User: The target is the delta subunit of malonate decarboxylase from Acidocella, with this sequence: MEQFQIRIEPARPAPGGRRLASLGVNASGNLELLVERSLPPGEAVFDIATAATGFRDLWEAVISDLCARLPVGGLHFSINDGGARPDVVGLRLMQGAALMEQPA

The starting binder is an antibody Fv: VH: QVQLQESGPGLVKPSETLSLTCTVSGGSVSGHFYSWIRQPPGKGLEWIGYIEDKLPPTYNPSLKSRVTISVDTAKNQFSLNLNSVTAADTAVYYCARALLIEIPGDDRINELAVWGQGTPVTVSS VL: DIVMTQSPLSLPVTPGEPASMSCRSSQSLEDEDGNNYLDWYLQKPGQSPQLLIYLASERFSGVSDRFSGSGSGTNFTLKISRVEAEDVGVYYCMQNYLLPRTFGPGTKVDIK

In silico complex, binder last:
């Protein structure tokens, strides 16, 4: 198990009013995710615990691509990853961001 | 009825690691949010961080470089490690369990509903 | 960090009379839906803190209706309609809006 943090600043403010959302499971090829609207609107933070060691650069690439496409400022992502492939990671993070765009 | 009890050494030498545990009784540690809070003598409260289950913990940035919070589901406990302590870390340390309260819009918030008794820790040579 | 302040820092009270105390935040705790993420705690002598009020005005389960919270944005008030001897202690506000969560310095309530 490897743990690290990726901070994105500046980030475009995430729309919506939802404070907390969760999805997924920590299983082989998948991940569990908690998202909280608890940061200043110009930054986002991703805290990652992953079963797959040595892939920090890949996480940075996936997260950077996500943040270039989606406004995630103000959101804190806590991730427990069971070894998901990059496309599954990207999908789960987009789903989490979409849940947070819903009205409170 | 869920109860929390802090335990650990009351005296820690400077530069060493402060290690505390919080034992959960009357319920499972799993599936809940837990926090550590401290109170220096004669001062107010400082939030240290929280953890939920196996998710990575969230820390107060002022302590992030020195703090680790973790959960041990087998022992029904969660823990605090604070590295490289100084006299400034002398405080009563509390553990707390959040209650997840539903609010309008199918949304939820964490509120610190259940607190342990607190355990005093002195950092002194 | 959101800085929380409280006044008065010391509040001598007479049993049976009302009491009031304030809490201010360095920035708004109000979201787009009008929710104010401000909690009140009581720490009785020799005890751990206990939650009284959440979302500025919602009484936590089991808390006497003598306690009421109000306010919005950056300005909040806790009131006790009739003070009892068991109300002695330090009252803390805490913001639950942004990380890190931060507490006010406390208002110490004591019998005159």
């Amino acid at each position: 198990m490897e743990q690290f943090q990726i901070r994105i600043e500046p980030a475009r403010p995430a729309p919506g009013g939802r404070r907390l959302a969760s999805l997924g499971v920590n299983a082989s090829g998948n991940l569990e995710l908690l998202v909280e609207r608890s940061l200043p609107p110009g930054e986002a933070v991703f805290d990652i615990a992953t079963a797959a060691t040595g892939f920090r650069d890949l996480w940075e690439a996936v997260i950077s691509d996500l943040c270039a496409r989606l406004p995630v400022g103000g959101l804190h992502f806590s991730i427990n990853d069971g070894g998901a492939r990059p496309d599954v990671v990207g999908l789960r993070l987009m789903q989490g961001a979409a849940l947070m765009e819903q009205p409170a | 009825q869920v109860q929390l009890q802090e335990s650990g050494p009351g005296l820690v030498k400077p530069s060493e690691t402060l290690s505390l545990t919080c034992t959960v009784s009357g319920g499972s540690v799993s599936g809940h949010f837990y926090s550590w809070i401290r109170q220096p003598p004669g001062k107010g409260l400082e939030w240290i961080g929280y953890i939920e289950d196996k998710l990575p913990p969230t820390y107060n940035p002022s302590l992030k470089s020195r703090v680790t919070i973790s959960v041990d589901t087998a022992k029904n406990q969660f823990s605090l490690n604070l590295n490289s302590v100084t006299a400034a870390d002398t405080a009563v340390y509390y553990c707390a369990r959040a209650l997840l309260i539903e609010i309008p819009g199918d949304d939820r918030i964490n509120e610190l509903a259940v607190w342990g008794q607190g355990t005093p820790v002195t950092v002194s040579s | 960090d959101i800085v929380m302040t409280q006044s008065p820092l010391s509040l001598p009270v007479t049993p049976g009379e009302p009491a009031s105390m304030s809490c201010r935040s360095s920035q708004s705790l109000e979201d787009e839906d009008g929710n104010n993420y401000l909690d009140w705690y009581l720490q009785k002598p020799g005890q751990s803190p206990q939650l009284l009020i959440y979302l500025a005005s919602e009484r936590f389960s089991g808390v006497s209706d003598r306690f009421s919270g109000s306010g919005s944005g950056t300005n909040f008030t806790l009131k006790i309609s009739r003070v009892e001897a068991e109300d002695v202690g330090v009252y803390y506000c805490m913001q639950n809006y942004l990380l890190p969560r931060t507490f006010g310095p406390g208002t110490k309530v004591d019998i005159k």

What is the site like?

Model: It spans a stretch of strands, including Leu34, Glu36 and Ser78, and nearby loops, including Arg18, Arg19 and Ser38. Target residues have no prefix here, while H: and L: mark the antibody's heavy and light chains, each numbered sequentially. Every structure and outcome comes from computation, with no laboratory measurement behind it.

User: What does the first trial, H:Tyr50Phe + H:Leu55Phe + H:Pro104Val, do?

Model: It is predicted to diminish binding, so the starting design stays. In CDR-H2, removing the H:Tyr50 hydroxyl removes a hydrogen bond to Glu36. H:Phe55 adds Leu33 and Ser78 to its contacts and H:Lys54 gains a salt bridge with Glu32, but H:Pro56 loses Ser78 and Ile79. Position H:104 only grazes Ala104 either way. The lost bond is a plausible cause, though no mutation is isolated.

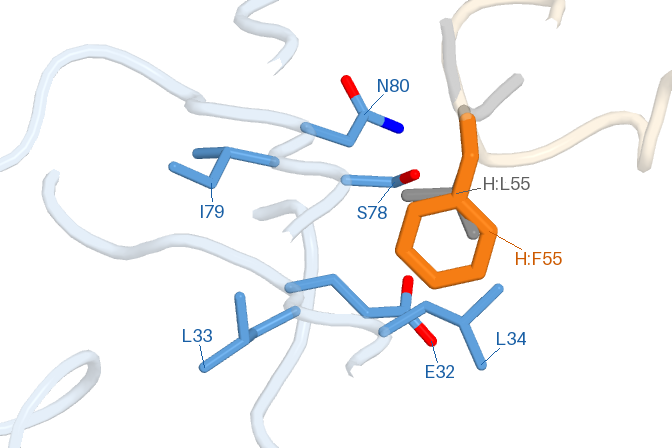
H:Leu55Phe near Glu32, Leu33, Leu34 and Ser78, with the old side chain gray, the new one orange and target residues blue. In every panel, a dashed line is a polar contact in that particular model; the text goes by what most predictions agree on, which may be fewer bonds.

User: What about H:Pro56Phe alone?

Model: The calculation strongly disfavors it. This CDR-H2 proline rests against Asp47, Ile48, Ala49, Ser78 and Ile79. With phenylalanine, the complex cannot be placed reliably, so there are no new contacts to interpret. Perhaps the loop, as it stands, cannot accommodate the larger ring.

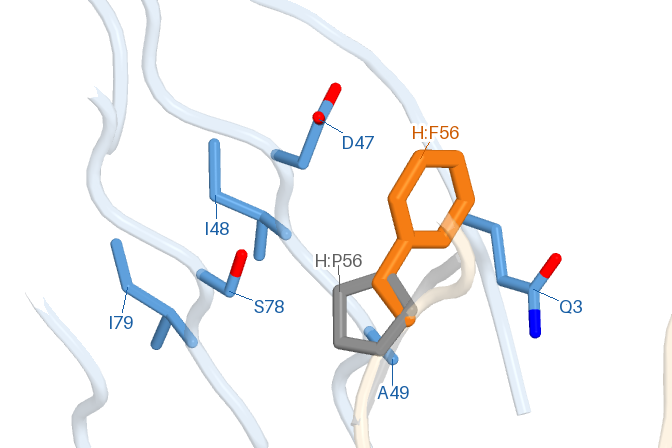
H:Pro56Phe with Asp47, Ile48, Ala49, Ser78 and Ile79.

User: And L:Glu32Asp + L:Tyr37Phe, in CDR-L1?

Model: This pair is expected to enhance affinity and becomes the best design so far. L:Glu32 skims Gly16, whereas the shorter aspartate has no lasting contact. L:Phe37 lies against Arg19 just as tyrosine does, suggesting the hydroxyl is dispensable. These small differences do not explain the gain.

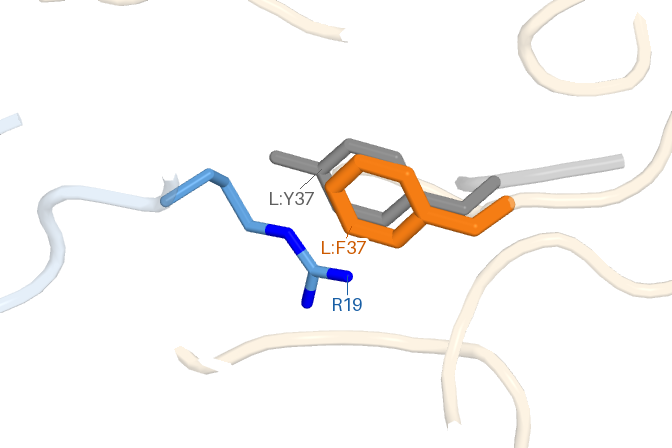
L:Tyr37Phe beside Arg19.

User: How does H:Pro56Phe fare on that new background?

Model: It is predicted to destabilize the complex severely and is dropped. The proline's contacts around Ala49 and Ser78 again give way to an uncertain binding mode, so the light-chain changes do not rescue it.

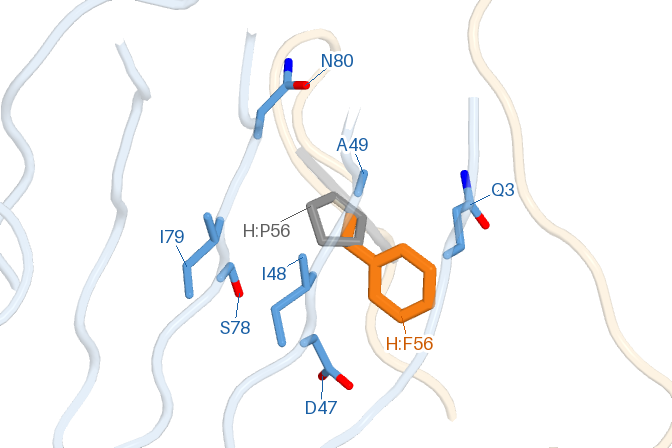
H:Pro56Phe with Gln3, Asp47, Ala49, Ser78 and Asn80.

User: What happens with H:Glu52Asn + H:Lys54Leu + H:Pro56Phe?

Model: Together they are predicted to boost binding, and all three are carried forward. H:Glu52 sits near the like charge of Glu32; neutral asparagine removes that repulsion, touches Leu34 and hydrogen bonds to Glu36 and Ser78. H:Leu54 keeps the backbone bond to Asn80 and adds contacts with Glu32, Leu33, Leu34 and Ser78, while H:Leu55 releases the last two and H:Thr58 loosens from His76.

H:Phe56 now covers the proline's whole patch plus Gln3. Since it fares badly alone, it appears to depend on one or both neighboring mutations.

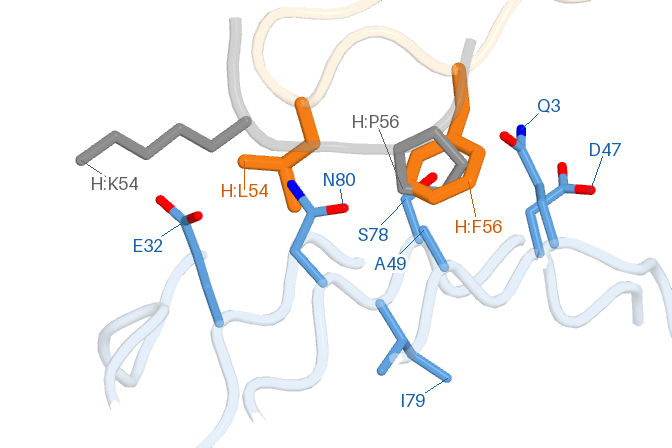
H:Pro56Phe and H:Lys54Leu with Gln3, Glu32, Asp47, Ala49, Ser78 and Asn80.

User: Next is H:Phe33His, in CDR-H1.

Model: The calculation favors it, making it the best design so far. Phenylalanine presses against Leu34 and Glu36, while histidine only brushes them. A smaller, more polar ring may suit the nearby carboxylate, but no new contact accounts for the improvement.

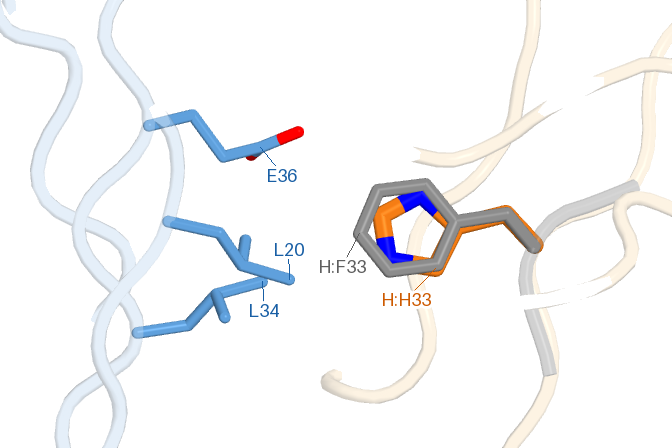
H:Phe33His near Leu20, Leu34 and Glu36.

User: Does H:Thr58Ser matter?

Model: Predicted binding is essentially unchanged, so threonine stays. Both residues make only glancing contact with His76, suggesting that the methyl group contributes little at this edge of CDR-H2.

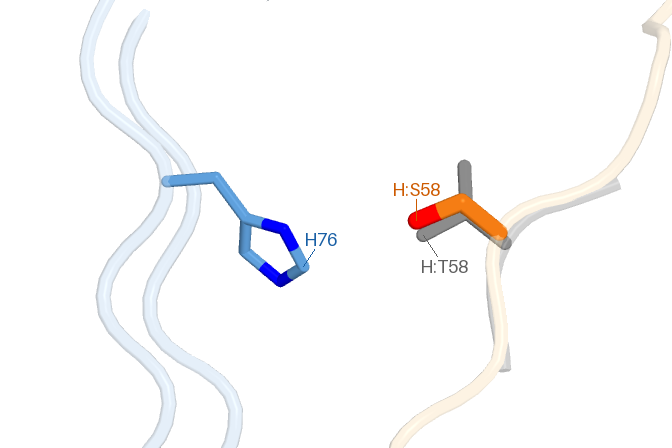
H:Thr58Ser beside His76.

User: What about H:Asn52His + L:Asp31Val + L:Phe37Gln?

Model: This set is expected to reduce affinity sharply and is discarded. H:His52 still touches Leu34 but lacks asparagine's bonds to Glu36 and Ser78. In CDR-L1, L:Val31 makes closer contact with Gly17 and reaches Arg19, and L:Gln37 adds a hydrogen bond to Arg19, yet L:Tyr97 loses its backbone bond to that arginine. The compact amide at H:52 may fit its polar partners better than a ring, although the light-chain mutations could share the blame.

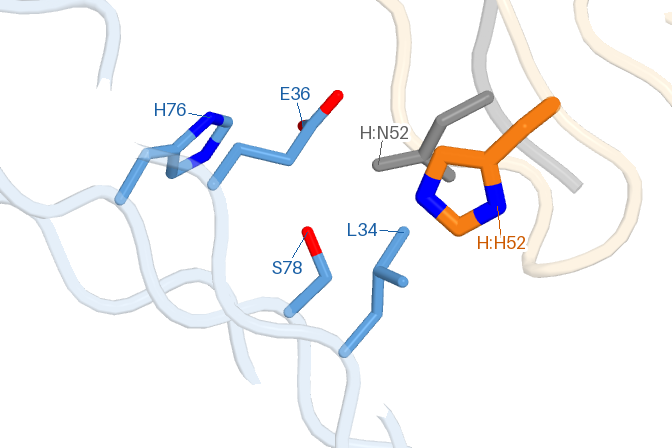
H:Asn52His with Leu34, Glu36, His76 and Ser78.

User: And H:Gly105Met + L:Leu99His?

Model: The calculation rates it about even, and neither mutation is kept. In CDR-H3, methionine settles against Pro103, which glycine only skims. In CDR-L3, histidine preserves both the contact with Ser38 and the backbone-to-backbone hydrogen bond, which needs no particular side chain.

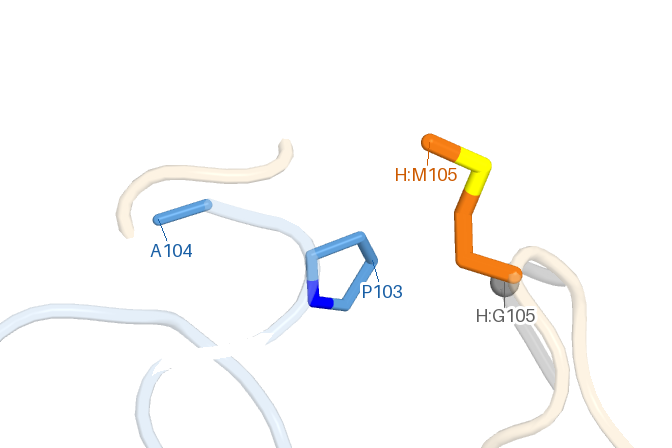
H:Gly105Met near Pro103 and Ala104.

User: What does H:Asp53Tyr + H:Asp107Ile do?

Model: It is predicted to impair binding greatly and is set aside. In CDR-H3, H:Asp107 lies against Arg18 and Arg19 and hydrogen bonds to the backbone of Arg19 and Leu20. Isoleucine has no polar group for this and only touches Leu20. H:Tyr53 trades a faint Leu34 contact for a bond to Glu32, but the antibody shifts, and both H:Tyr50 and H:Asn52 lose their bonds to Glu36. A lost polar anchor, the added bulk at H:53, or both could be responsible.

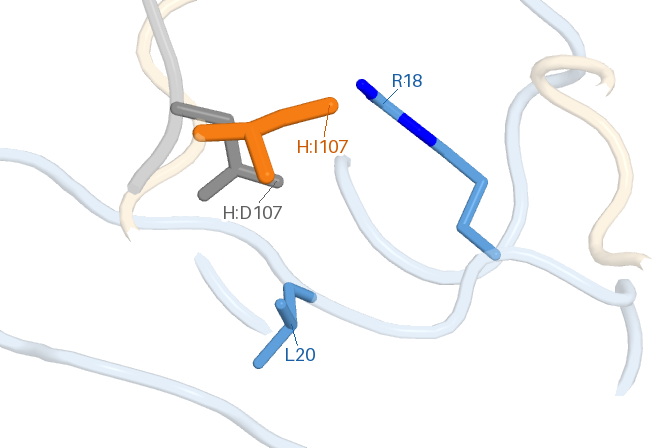
H:Asp107Ile with Arg18 and Leu20, the old binder laid onto the new pose.

User: How about H:Phe56His + H:Ile109Val + L:Asp33Trp?

Model: Expected affinity hardly moves, so the best design so far stands. H:His56 keeps most of the ring's contacts, gives up Gln3, and hydrogen bonds to Asn80 and the Ile79 backbone. L:Trp33 spreads from Ala104 onto Gly16, Gly17 and Pro103. However, the shorter H:Val109 no longer holds Arg19, and H:Asn52 loses its Glu36 bond. Gains and losses may cancel.

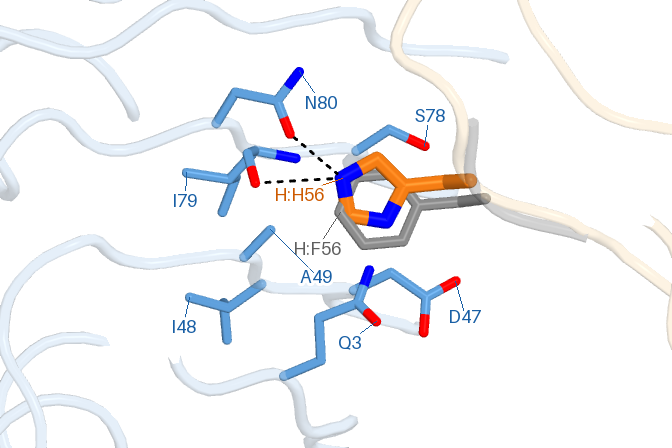
H:Phe56His with Gln3, Asp47, Ala49, Ile79 and Asn80.

User: What of L:Phe37Leu by itself?

Model: It is predicted to leave binding much the same and is not adopted. Leucine meets Arg19 more lightly than the ring does, while L:Asp32 and L:Asp33 gain contacts with Gly16 and Gly17, respectively. An aromatic residue seems unnecessary here.

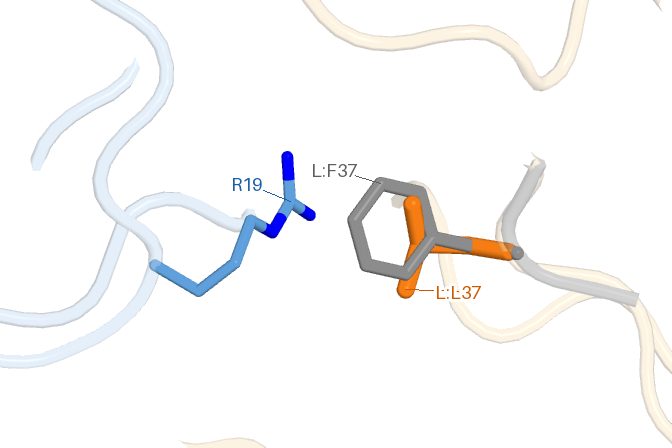
L:Phe37Leu beside Arg19.

User: And H:Gly105Tyr + H:Asp106Glu + H:Arg108Tyr, all in CDR-H3?

Model: The complex is predicted to be about as stable as before, and the set is left behind. H:Tyr105 finds no consistent partner, and H:Glu106 loses aspartate's backbone bond to Arg18. H:Tyr108 rests on Leu20, which arginine only grazes, and that hydrophobic contact may offset the loss.

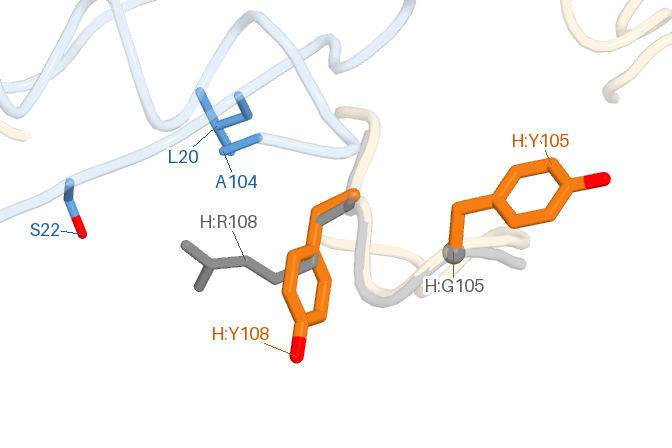
H:Arg108Tyr and H:Gly105Tyr with Leu20, Ser22 and Ala104.

User: What happens with H:Asp53Lys + H:Leu54Ala + L:Phe37Leu?

Model: This combination is predicted to improve binding and becomes the best design so far. Where aspartate hardly reaches Leu34, the long H:Lys53 lies against it and hydrogen bonds to Ser22. H:Ala54 sheds most of leucine's contacts but keeps Leu34 and the backbone bond to Asn80. L:Leu37 maintains contact with Arg19.

CDR-H3 also resettles: H:Leu100 and H:Glu102 meet Leu20, and H:Glu102 bonds to the Ser22 backbone, while H:Asp106 loses its Arg18 bond and H:Asp107 leaves Arg19. Because L:Phe37Leu is neutral alone, the heavy-chain pair probably drives the gain, perhaps partly by replacing a negative charge with a positive one near the acidic strands.

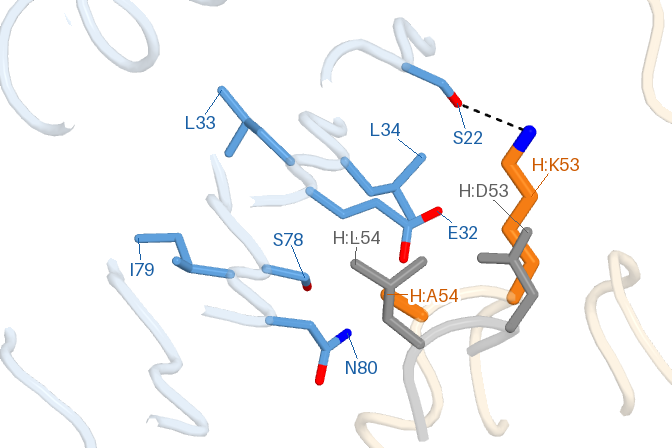
H:Leu54Ala and H:Asp53Lys with Ser22, Glu32, Leu34 and Asn80.

User: What about H:Tyr50Pro + L:Leu99Tyr?

Model: The pair is predicted to diminish binding substantially and is dropped. Proline loses tyrosine's contact and hydrogen bond with Glu36 and may distort the local backbone. L:Tyr99 keeps the Ser38 interactions and makes its own bond to Glu36, but H:Lys53 loses its Ser22 bond, and H:Glu102 loses Leu20 and the Ser22 backbone. Reaching Glu36 from the light chain apparently does not compensate.

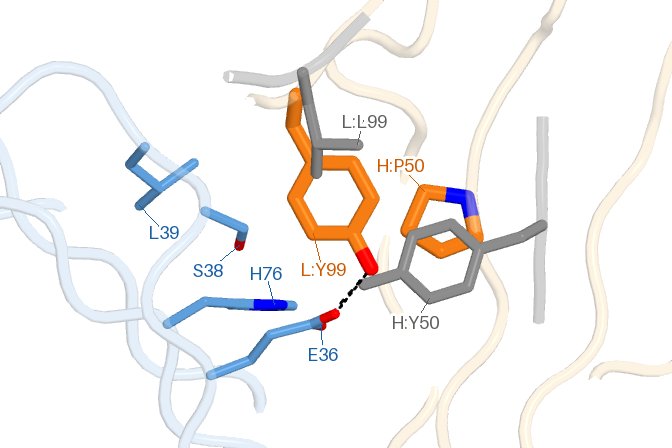
L:Leu99Tyr and H:Tyr50Pro with Glu36, Ser38, Leu39 and His76.

User: Which design is best overall?

Model: The one carrying H:Phe33His + H:Glu52Asn + H:Asp53Lys + H:Lys54Ala + H:Pro56Phe + L:Glu32Asp + L:Tyr37Leu. It is predicted to bind far better than the start, with a confidently modelled interface.

Its sequence is: VH: QVQLQESGPGLVKPSETLSLTCTVSGGSVSGHHYSWIRQPPGKGLEWIGYINKALFPTYNPSLKSRVTISVDTAKNQFSLNLNSVTAADTAVYYCARALLIEIPGDDRINELAVWGQGTPVTVSS VL: DIVMTQSPLSLPVTPGEPASMSCRSSQSLEDDDGNNLLDWYLQKPGQSPQLLIYLASERFSGVSDRFSGSGSGTNFTLKISRVEAEDVGVYYCMQNYLLPRTFGPGTKVDIK

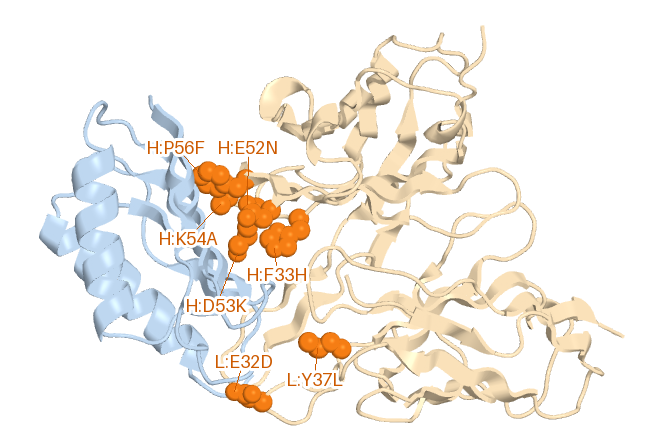
The whole final complex, with the target pale blue, the binder pale orange and side chains that differ from the start as orange spheres.

User: What does this target want from a binder?

Model: Along the strands, the predictions favor neutral hydrogen-bonding residues facing Glu36 and Ser78, namely H:Tyr50 and H:Asn52, with histidine over phenylalanine at nearby H:33. They favor H:Lys53 reaching Ser22, together with a small H:54 whose backbone bonds to Asn80. A ring at H:56 suits the patch around Ala49 and Ile79, but only alongside changes earlier in that loop.

In CDR-H3, the favored design sets H:Leu100 and H:Ile109 against Leu20, bonds H:Glu102 to Ser22, and salt bridges H:Asp107 with Arg18. The light chain supplies a hydrophobic L:37 against Arg19 and backbone bonds from L:Asn96 and L:Tyr97 to Arg19 and from L:Leu99 to Ser38. Positions H:58 and H:105 appear tolerant.

The calculations argue against H:Pro56Phe alone. Less certainly, since these changes come in combinations, they disfavor replacing H:Tyr50, putting an acid or a ring at H:52, and pairing a bulky aromatic at H:53 with a nonpolar H:107.